User: A lone tryptophan sits on a strand near the start of this target, a PH domain-containing protein from Cytophagales. What makes an antibody Fv suit this protein?

Target: MEKRWVDKIYTFLVDAEGQPVSKKFDLDKNVKVVHGIVMSSDKPNLLFYRGSQRIELSGEELYPEDFESKMFMSGLAVPPDQKYKSLGNGVVAGNGELKIQFKDTHNPNAAFSAYKVIIGLLCEMK

Starting Fv: VH: EVQLQQPGPVLVKPGASVRMSCKASGYTFTDYPMNWVKQSHGKSLEWIGIIDTINLETKYNQKFKGKATLTVDTSSSTAYMELNSLTSEDSAVYYCTRAIEQLLFFYTLDYWGQGTSVTVSS VL: DVVLTQTPLSLPVNIGDQASISCKSTKSLLAFRRYNALDWYLQKPGQSPQLLIYLASNRYSGVPDRFSGSGSGTDFTLKISRVEAEDLGVYYCFQTYDLFTFGSGTKLEIK

Here is the predicted structure of the unmutated complex.
């Protein structure tokens, strides 16, 4: 039996400069393991220069506060399915609580305007 | 209002190089990558390449590697394309077009310049 | 390399007719098991191309609802429910899955 793979997409808006955004998402209860993560935006350069976040899954801190969003962004022309950053052996979904504590930070290379943050998770289903 | 301004028609000699500009206004230039597209008279559109306007990463259609060079000047909100070693097959209209990312890196080309007509003649 | 083949190459119509344009890809454009990386553009005579449909079926802002896109994987269709004079021009499909490729074009013209 091949593993069942599902892409889970979560979004939130950053509509004020310097805005902290705290989000909690519930993963599908049938998610077994999260294997990859990717971030993008409708304004990729704003996310690249301004974004950072703490990421926690089921009480486990995957990435600490101020982890730069650019580390989850991919280069140009990479096929969409290949843009995930690997989570190594995977992270067990546990209770399925995904917590994002996002922070927009001033950057002279990217003047603020409202932007949408998009988070993709590559999930193995039960 | 988003605008991508391109220069008017140019006439160049075979073997020469040409550099054409694409000046952006009405939006923050560094928010979006820039693409270039070729259209020969009476023919289909051909994608040439894309440049990220902050980190300067480029990707090219294999057909145009060595022929086209993409650059930007962020202080003037201007993208450039240089074509070298021109031949009559390079005679075409060249468009710049802004890429906007739809969900998870799906780029669409939402605003287009009016095009620069390049004529290579002996 | 992904190749997009459009049919027909020329589509003569009367005003008010329904029009249907096919785009076939040599490679599946389905990403994340739900998004088709296929867009449609219209180039009216003497103008730059303009975006009509993105991700196979989503109308871009300001595009009339007489335009609809459908299909998945390798087979895609653009439909115009009632052709108007302003719809005349060349239609291109465009893939964004693996680099970028335009289709061969379909000219919509008056009979």
């Amino acid at each position: 039996m091949e593993k069942r793979w599902v892409d889970k997409i979560y979004t939130f808006l950053v509509d004020a400069e310097g805005q902290p955004v705290s989000k909690k998402f519930d993963l599908d209860k049938n998610v077994k393991v999260v294997h990859g993560i990717v971030m993008s935006s409708d304004k990729p350069n704003l996310l690249f220069y301004r974004g950072s976040q703490r990421i926690e899954l089921s009480g486990e801190e995957l990435y600490p506060e101020d982890f730069e969003s650019k580390m989850f962004m991919s280069g140009l022309a990479v096929p969409p399915d290949q843009k995930y950053k690997s989570l190594g052996n995977g992270v067990v979904a546990g209770n399925g609580e995904l917590k994002i504590q996002f922070k927009d930070t001033h950057n002279p290379n990217a003047a603020f305007s409202a932007y949408k943050v998009i988070i993709g998770l590559l999930c193995e289903m039960k | 209002e988003v605008q991508l301004q391109q220069p008017g028609p140019v006439l160049v000699k075979p073997g020469a190089s040409v550099r054409m500009s694409c000046k952006a206004s009405g939006y923050t230039f560094t928010d979006y990558p820039m693409n270039w597209v070729k259209q020969s008279h009476g023919k289909s559109l051909e994608w040439i390449g894309i440049i990220d306007t902050i980190n300067l990463e480029t990707k090219y259609n294999q057909k145009f590697k060595g022929k086209a060079t993409l650059t930007v000047d962020t202080s003037s909100s201007t993208a450039y394309m240089e074509l070298n070693s021109l031949t009559s097959e390079d005679s075409a209209v060249y468009y710049c077009t802004r890429a906007i990312e739809q969900l998870l890196f799906f780029y669409t080309l939402d605003y287009w310049g009016q095009g620069t007509s390049v004529t290579v003649s002996s | 390399d992904v190749v997009l083949t459009q049919t027909p190459l020329s589509l003569p119509v009367n005003i008010g007719d329904q029009a249907s344009i096919s785009c076939k890809s040599t490679k599946s454009l389905l990403a994340f098991r739900r998004y088709n990386a296929l867009d449609w553009y219209l180039q009216k005579p003497g103008q730059s191309p303009q975006l009509l449909i993105y991700l196979a079926s989503n109308r871009y802002s300001g595009v009339p609802d007489r335009f609809s896109g459908s299909g998945s994987g390798t087979d895609f269709t653009l439909k115009i429910s009632r052709v108007e004079a302003e719809d005349l021009g060349v239609y291109y499909c465009f893939q964004t899955y693996d680099l970028f490729t335009f289709g061969s074009g379909t000219k919509l013209e008056i009979k």

Model: We can follow mutations in its heavy chain (HC) and light chain (LC), numbered sequentially along each. All structures and outcomes come from a prediction model, and real binding may differ.

User: In the first step, how would L to G at position 103 and Y to S at position 107, both HC, change the interaction?

Model: They likely wouldn't change it. Both shrink side chains in CDR-H3, but neither the start nor the variant has a reliable placement on the target. The start stays.

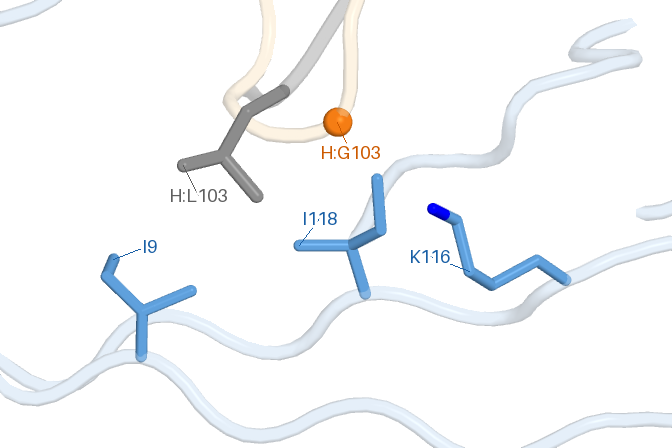
HC L to G at position 103 near target I9, K116 and I118, with the old side chain gray, the new orange and target residues blue. Here and below, any dashes link polar atoms that lie close in one sampled model; the discussion ignores those that don't recur across predictions.

User: Would HC I to N at position 54 and L to V at position 104 hurt binding?

Model: Yes, they're predicted to hurt. Both reduce hydrophobic surface, in CDR-H2 and CDR-H3, though without a dependable pose the cause is unclear.

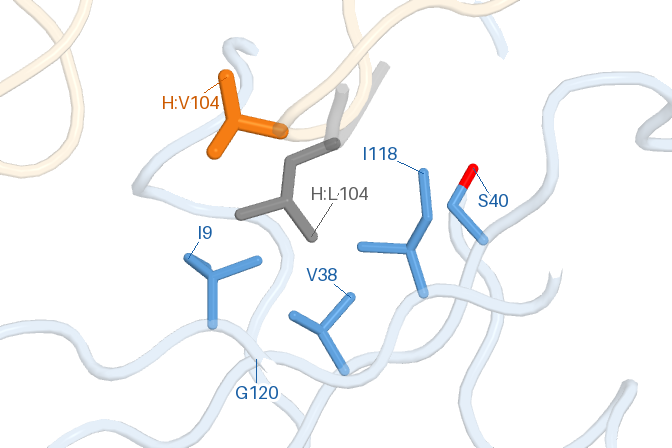
HC L to V at position 104 near target I9, V38 and I118.

User: Would HC T to I at position 30 with LC Y to R at position 97 bind better or worse?

Model: Worse than the start, by prediction. CDR-H1 loses a hydroxyl and CDR-L3 trades a ring for a charge, but the placement remains too uncertain to explain it.

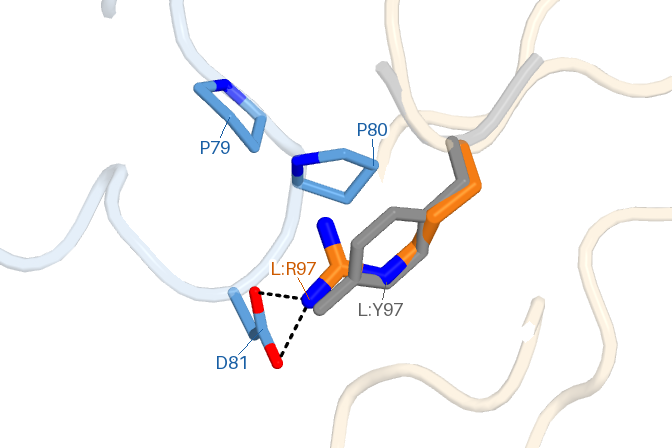
LC Y to R at position 97 near target P79, P80 and D81.

User: What happens with HC I to V at position 50 and LC R to Y at position 33?

Model: Binding probably deteriorates. CDR-H2 loses a methyl group and CDR-L1 a charge, again with no trustworthy contacts to interpret.

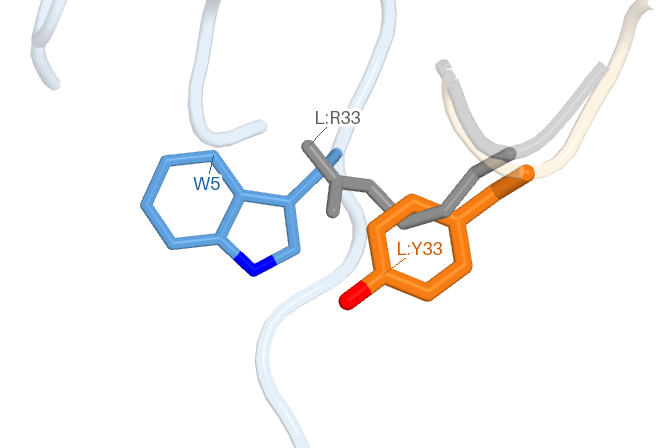
LC R to Y at position 33 near target W5, with the old binder overlaid on the new pose.

User: How would LC A to S at position 31 and Y to F at position 97 change the interaction?

Model: They're expected to strengthen it, making this the best design so far. A credible pose appears, with both residues grazing the target loop at P80 and D81, and LC F97 also brushing target P79. Such light contacts hardly explain the gain.

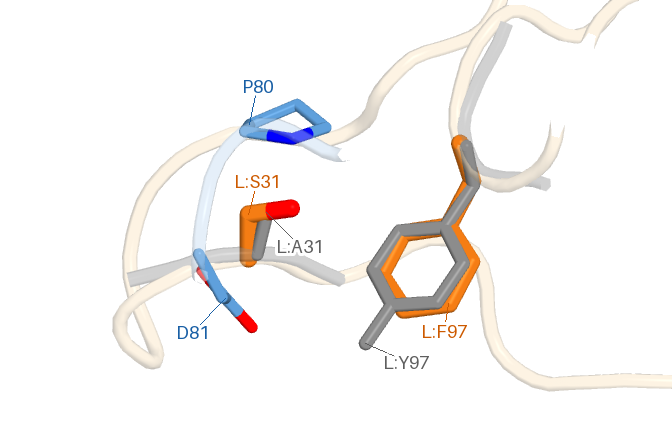
LC Y to F at position 97 and A to S at position 31 near target P80 and D81, with the old binder overlaid on the new pose.

User: Would HC L to F at position 104 and F to L at position 105 hurt?

Model: No, they're predicted to help, and both carry forward. HC F104 keeps target I118 and exchanges S40 for I9, so the ring may suit these hydrophobic strands. HC L105 keeps target K83 and Y84 but releases V38 and P80. LC R33 also reaches target L122.

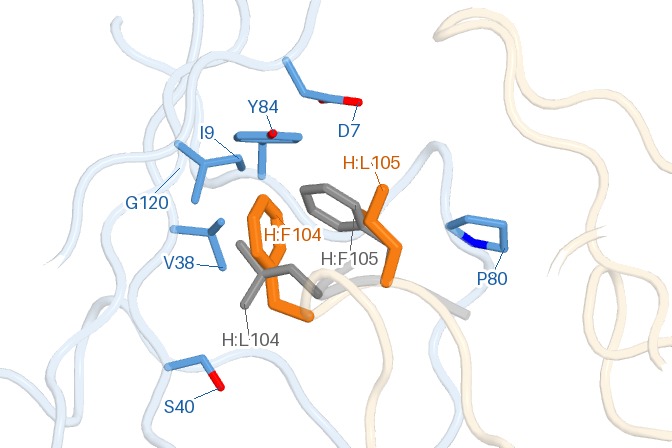
HC F to L at position 105 and L to F at position 104 near target I9, V38, S40, P80 and Y84.

User: Is binding better or worse with HC D to F at position 52, plus LC S to G at position 31 and R to N at position 33?

Model: Far worse in the model, which no longer settles on a pose. HC D52 lay against target L76, LC S31 grazed target D81, and LC R33 made salt bridges to target D7 and D81. Losing that charge pairing could matter, but none of the mutations is isolated.

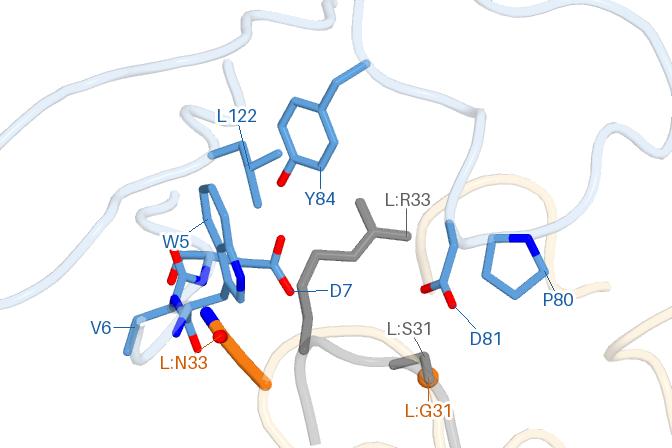
LC R to N at position 33 and S to G at position 31 near target D7, P80 and D81, with the variant overlaid on the earlier pose.

User: What happens with HC D to N at position 31, plus LC R to T at position 33 and F to Y at position 97?

Model: Binding probably improves, and all three stay. HC N31 still rests on target K43 and P44, adding a hydrogen bond to the N45 backbone. LC T33 gives up the salt bridges but fits against target W5, V6 and D7, hydrogen bonding to D7, so arginine isn't essential there. The restored hydroxyl of LC Y97 bonds to target D81.

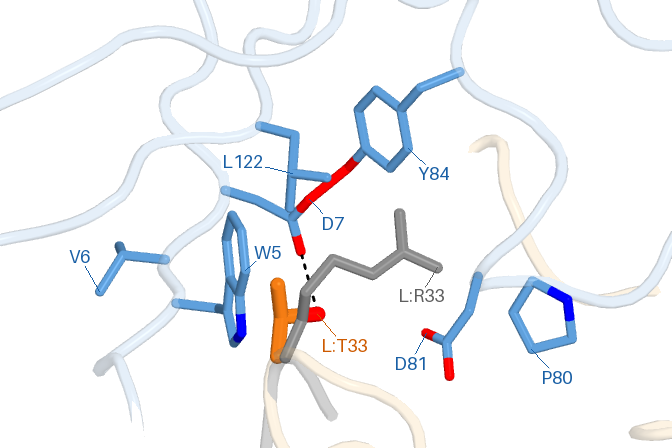
LC R to T at position 33 near target W5, V6, D7 and D81.

User: How would HC K to F at position 59 and LC F to Y at position 32 change things?

Model: Binding likely wouldn't change, so neither is kept. HC F59 loses a hydrogen bond to the target L76 backbone but adds contact with A77. LC Y32 holds target W5 and D81 while losing L122. Gains and losses may cancel.

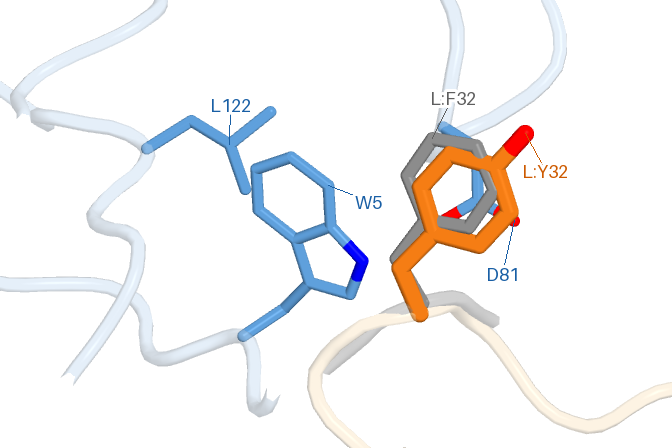
LC F to Y at position 32 near target W5, D81 and L122.

User: Would HC T to H at position 28 and Y to I at position 107 hurt?

Model: Yes, the prediction is weaker binding. HC T28 skimmed target N45 and HC Y107 lay on target A77, while neither replacement holds a steady contact. Hydrogen bonds to the target N45 and L76 backbones also vanish, which may contribute.

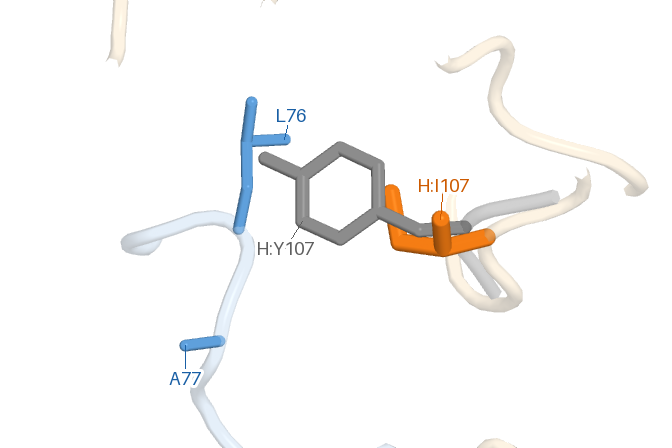
HC Y to I at position 107 near target L76 and A77.

User: Would HC L to Y at position 105 with LC F to R at position 32 bind better or worse?

Model: Better than the best design so far, by prediction, so it takes over. HC Y105 adds contact with target D7 and P80 and hydrogen bonds to D7 and Y84. LC R32 loses target L122 but keeps W5 and gains a hydrogen bond to the D81 backbone. Hydrogen bond donors seem to suit this acidic region.

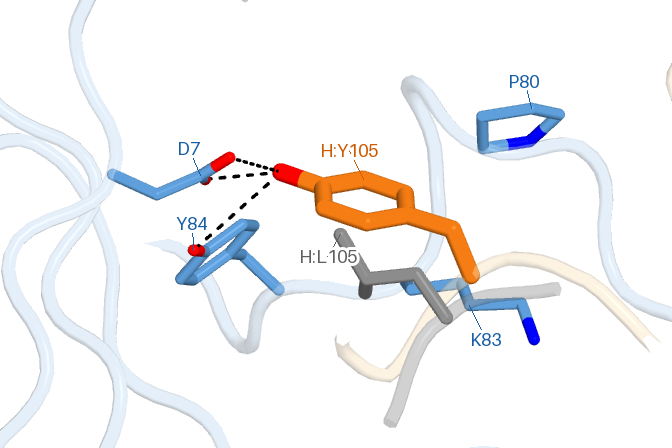
HC L to Y at position 105 near target D7, P80, K83 and Y84.

User: What happens with HC Y to L at position 105 and T to S at position 108, plus LC Y to K at position 35?

Model: Binding probably stays level, and none is kept. HC L105 forfeits the hydroxyl's bonds, while LC K35 turns a faint touch on target D7 into a salt bridge, perhaps compensating. HC position 108 has no stable contact either way.

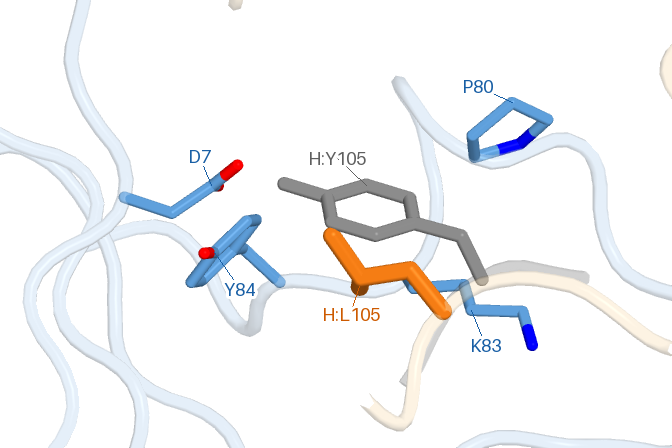
HC Y to L at position 105 near target D7, P80, K83 and Y84.

User: How would HC N to R at position 31 and D to F at position 52 change the interaction?

Model: They're predicted to weaken it greatly. HC R31 still hydrogen bonds to target N45 but brings positive charge close to K43. HC F52 touches target G75 and L76, yet HC P33 loses L76 and HC K59 its bond there. Repulsion and crowding are both plausible.

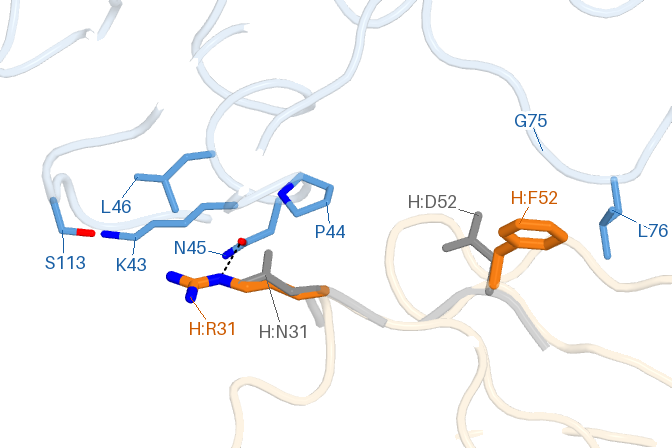
HC N to R at position 31 and D to F at position 52 near target K43, N45, G75 and L76.

User: Would HC Y to F at position 107 and LC Y to W at position 35 hurt?

Model: No, likely no real effect, so both are dropped. HC F107 loosens on target A77, while LC W35 hydrogen bonds to target D7 and meets P80, possibly an even trade.

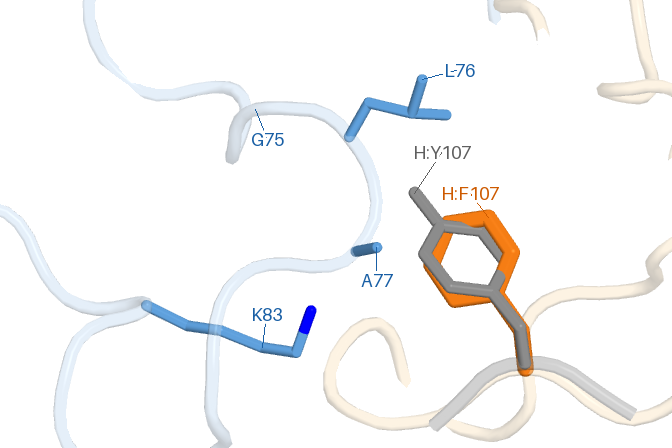
HC Y to F at position 107 near target L76, A77 and K83.

User: Would HC N to T at position 55 with LC Y to K at position 35 bind better or worse?

Model: Better, the model predicts, and both are kept. HC T55 reaches F48 on a target helix, where asparagine had no lasting contact. LC K35 again forms a salt bridge with target D7, while HC Y105 lets go of D7 and P80. The lysine also featured in a level step, so it can't take sole credit.

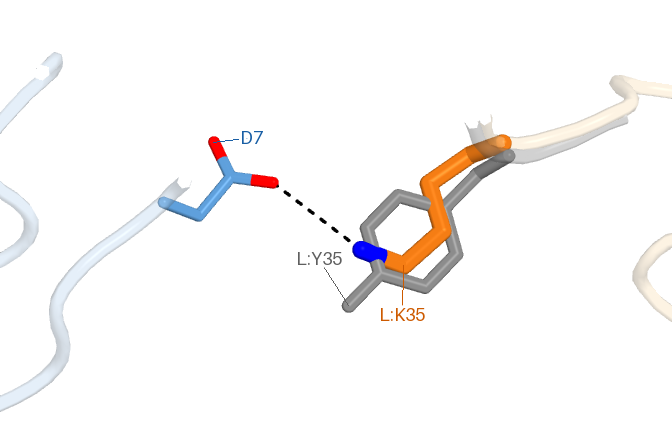
LC Y to K at position 35 near target D7.

User: Which design is best overall?

Model: That last one, with a confidently modelled interface and far better predicted binding than the start.

Final Fv: VH: EVQLQQPGPVLVKPGASVRMSCKASGYTFTNYPMNWVKQSHGKSLEWIGIIDTITLETKYNQKFKGKATLTVDTSSSTAYMELNSLTSEDSAVYYCTRAIEQLFYFYTLDYWGQGTSVTVSS VL: DVVLTQTPLSLPVNIGDQASISCKSTKSLLSRTRKNALDWYLQKPGQSPQLLIYLASNRYSGVPDRFSGSGSGTDFTLKISRVEAEDLGVYYCFQTYDLFTFGSGTKLEIK

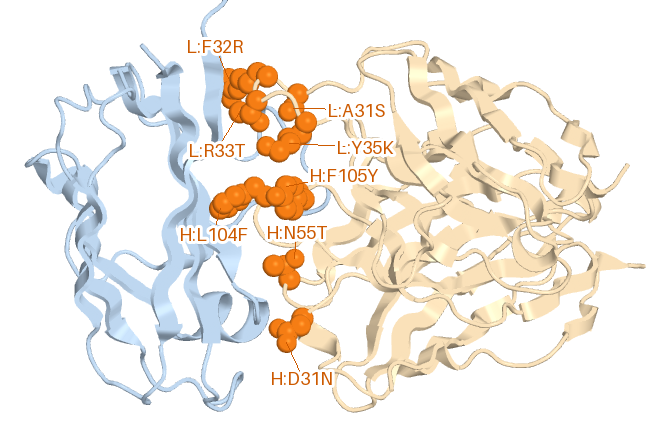
The final complex, with the target pale blue, the binder pale orange and side chains that differ from the start as orange spheres.

User: So what does this target want?

Model: The predictions favor an aromatic HC F104 on the hydrophobic strands around target I9, V38 and I118, with HC L103 alongside. At target D7 and D81 they favor hydrogen bond donors and positive charge, supplied by LC R32, T33, K35 and Y97. HC E101 pairs with target K83.

The target's P44 to Y49 stretch takes small polar groups at HC T30 and N31, and nonpolar contact from HC I54 and T55. Target L76 is enclosed by HC P33, I50, D52, E57 and K59, while HC Y107 covers target A77.

The predictions discourage positive charge beside target K43, a bulky ring at HC position 52, and losing the ring at HC position 107. Every step combines mutations, so these remain inferences.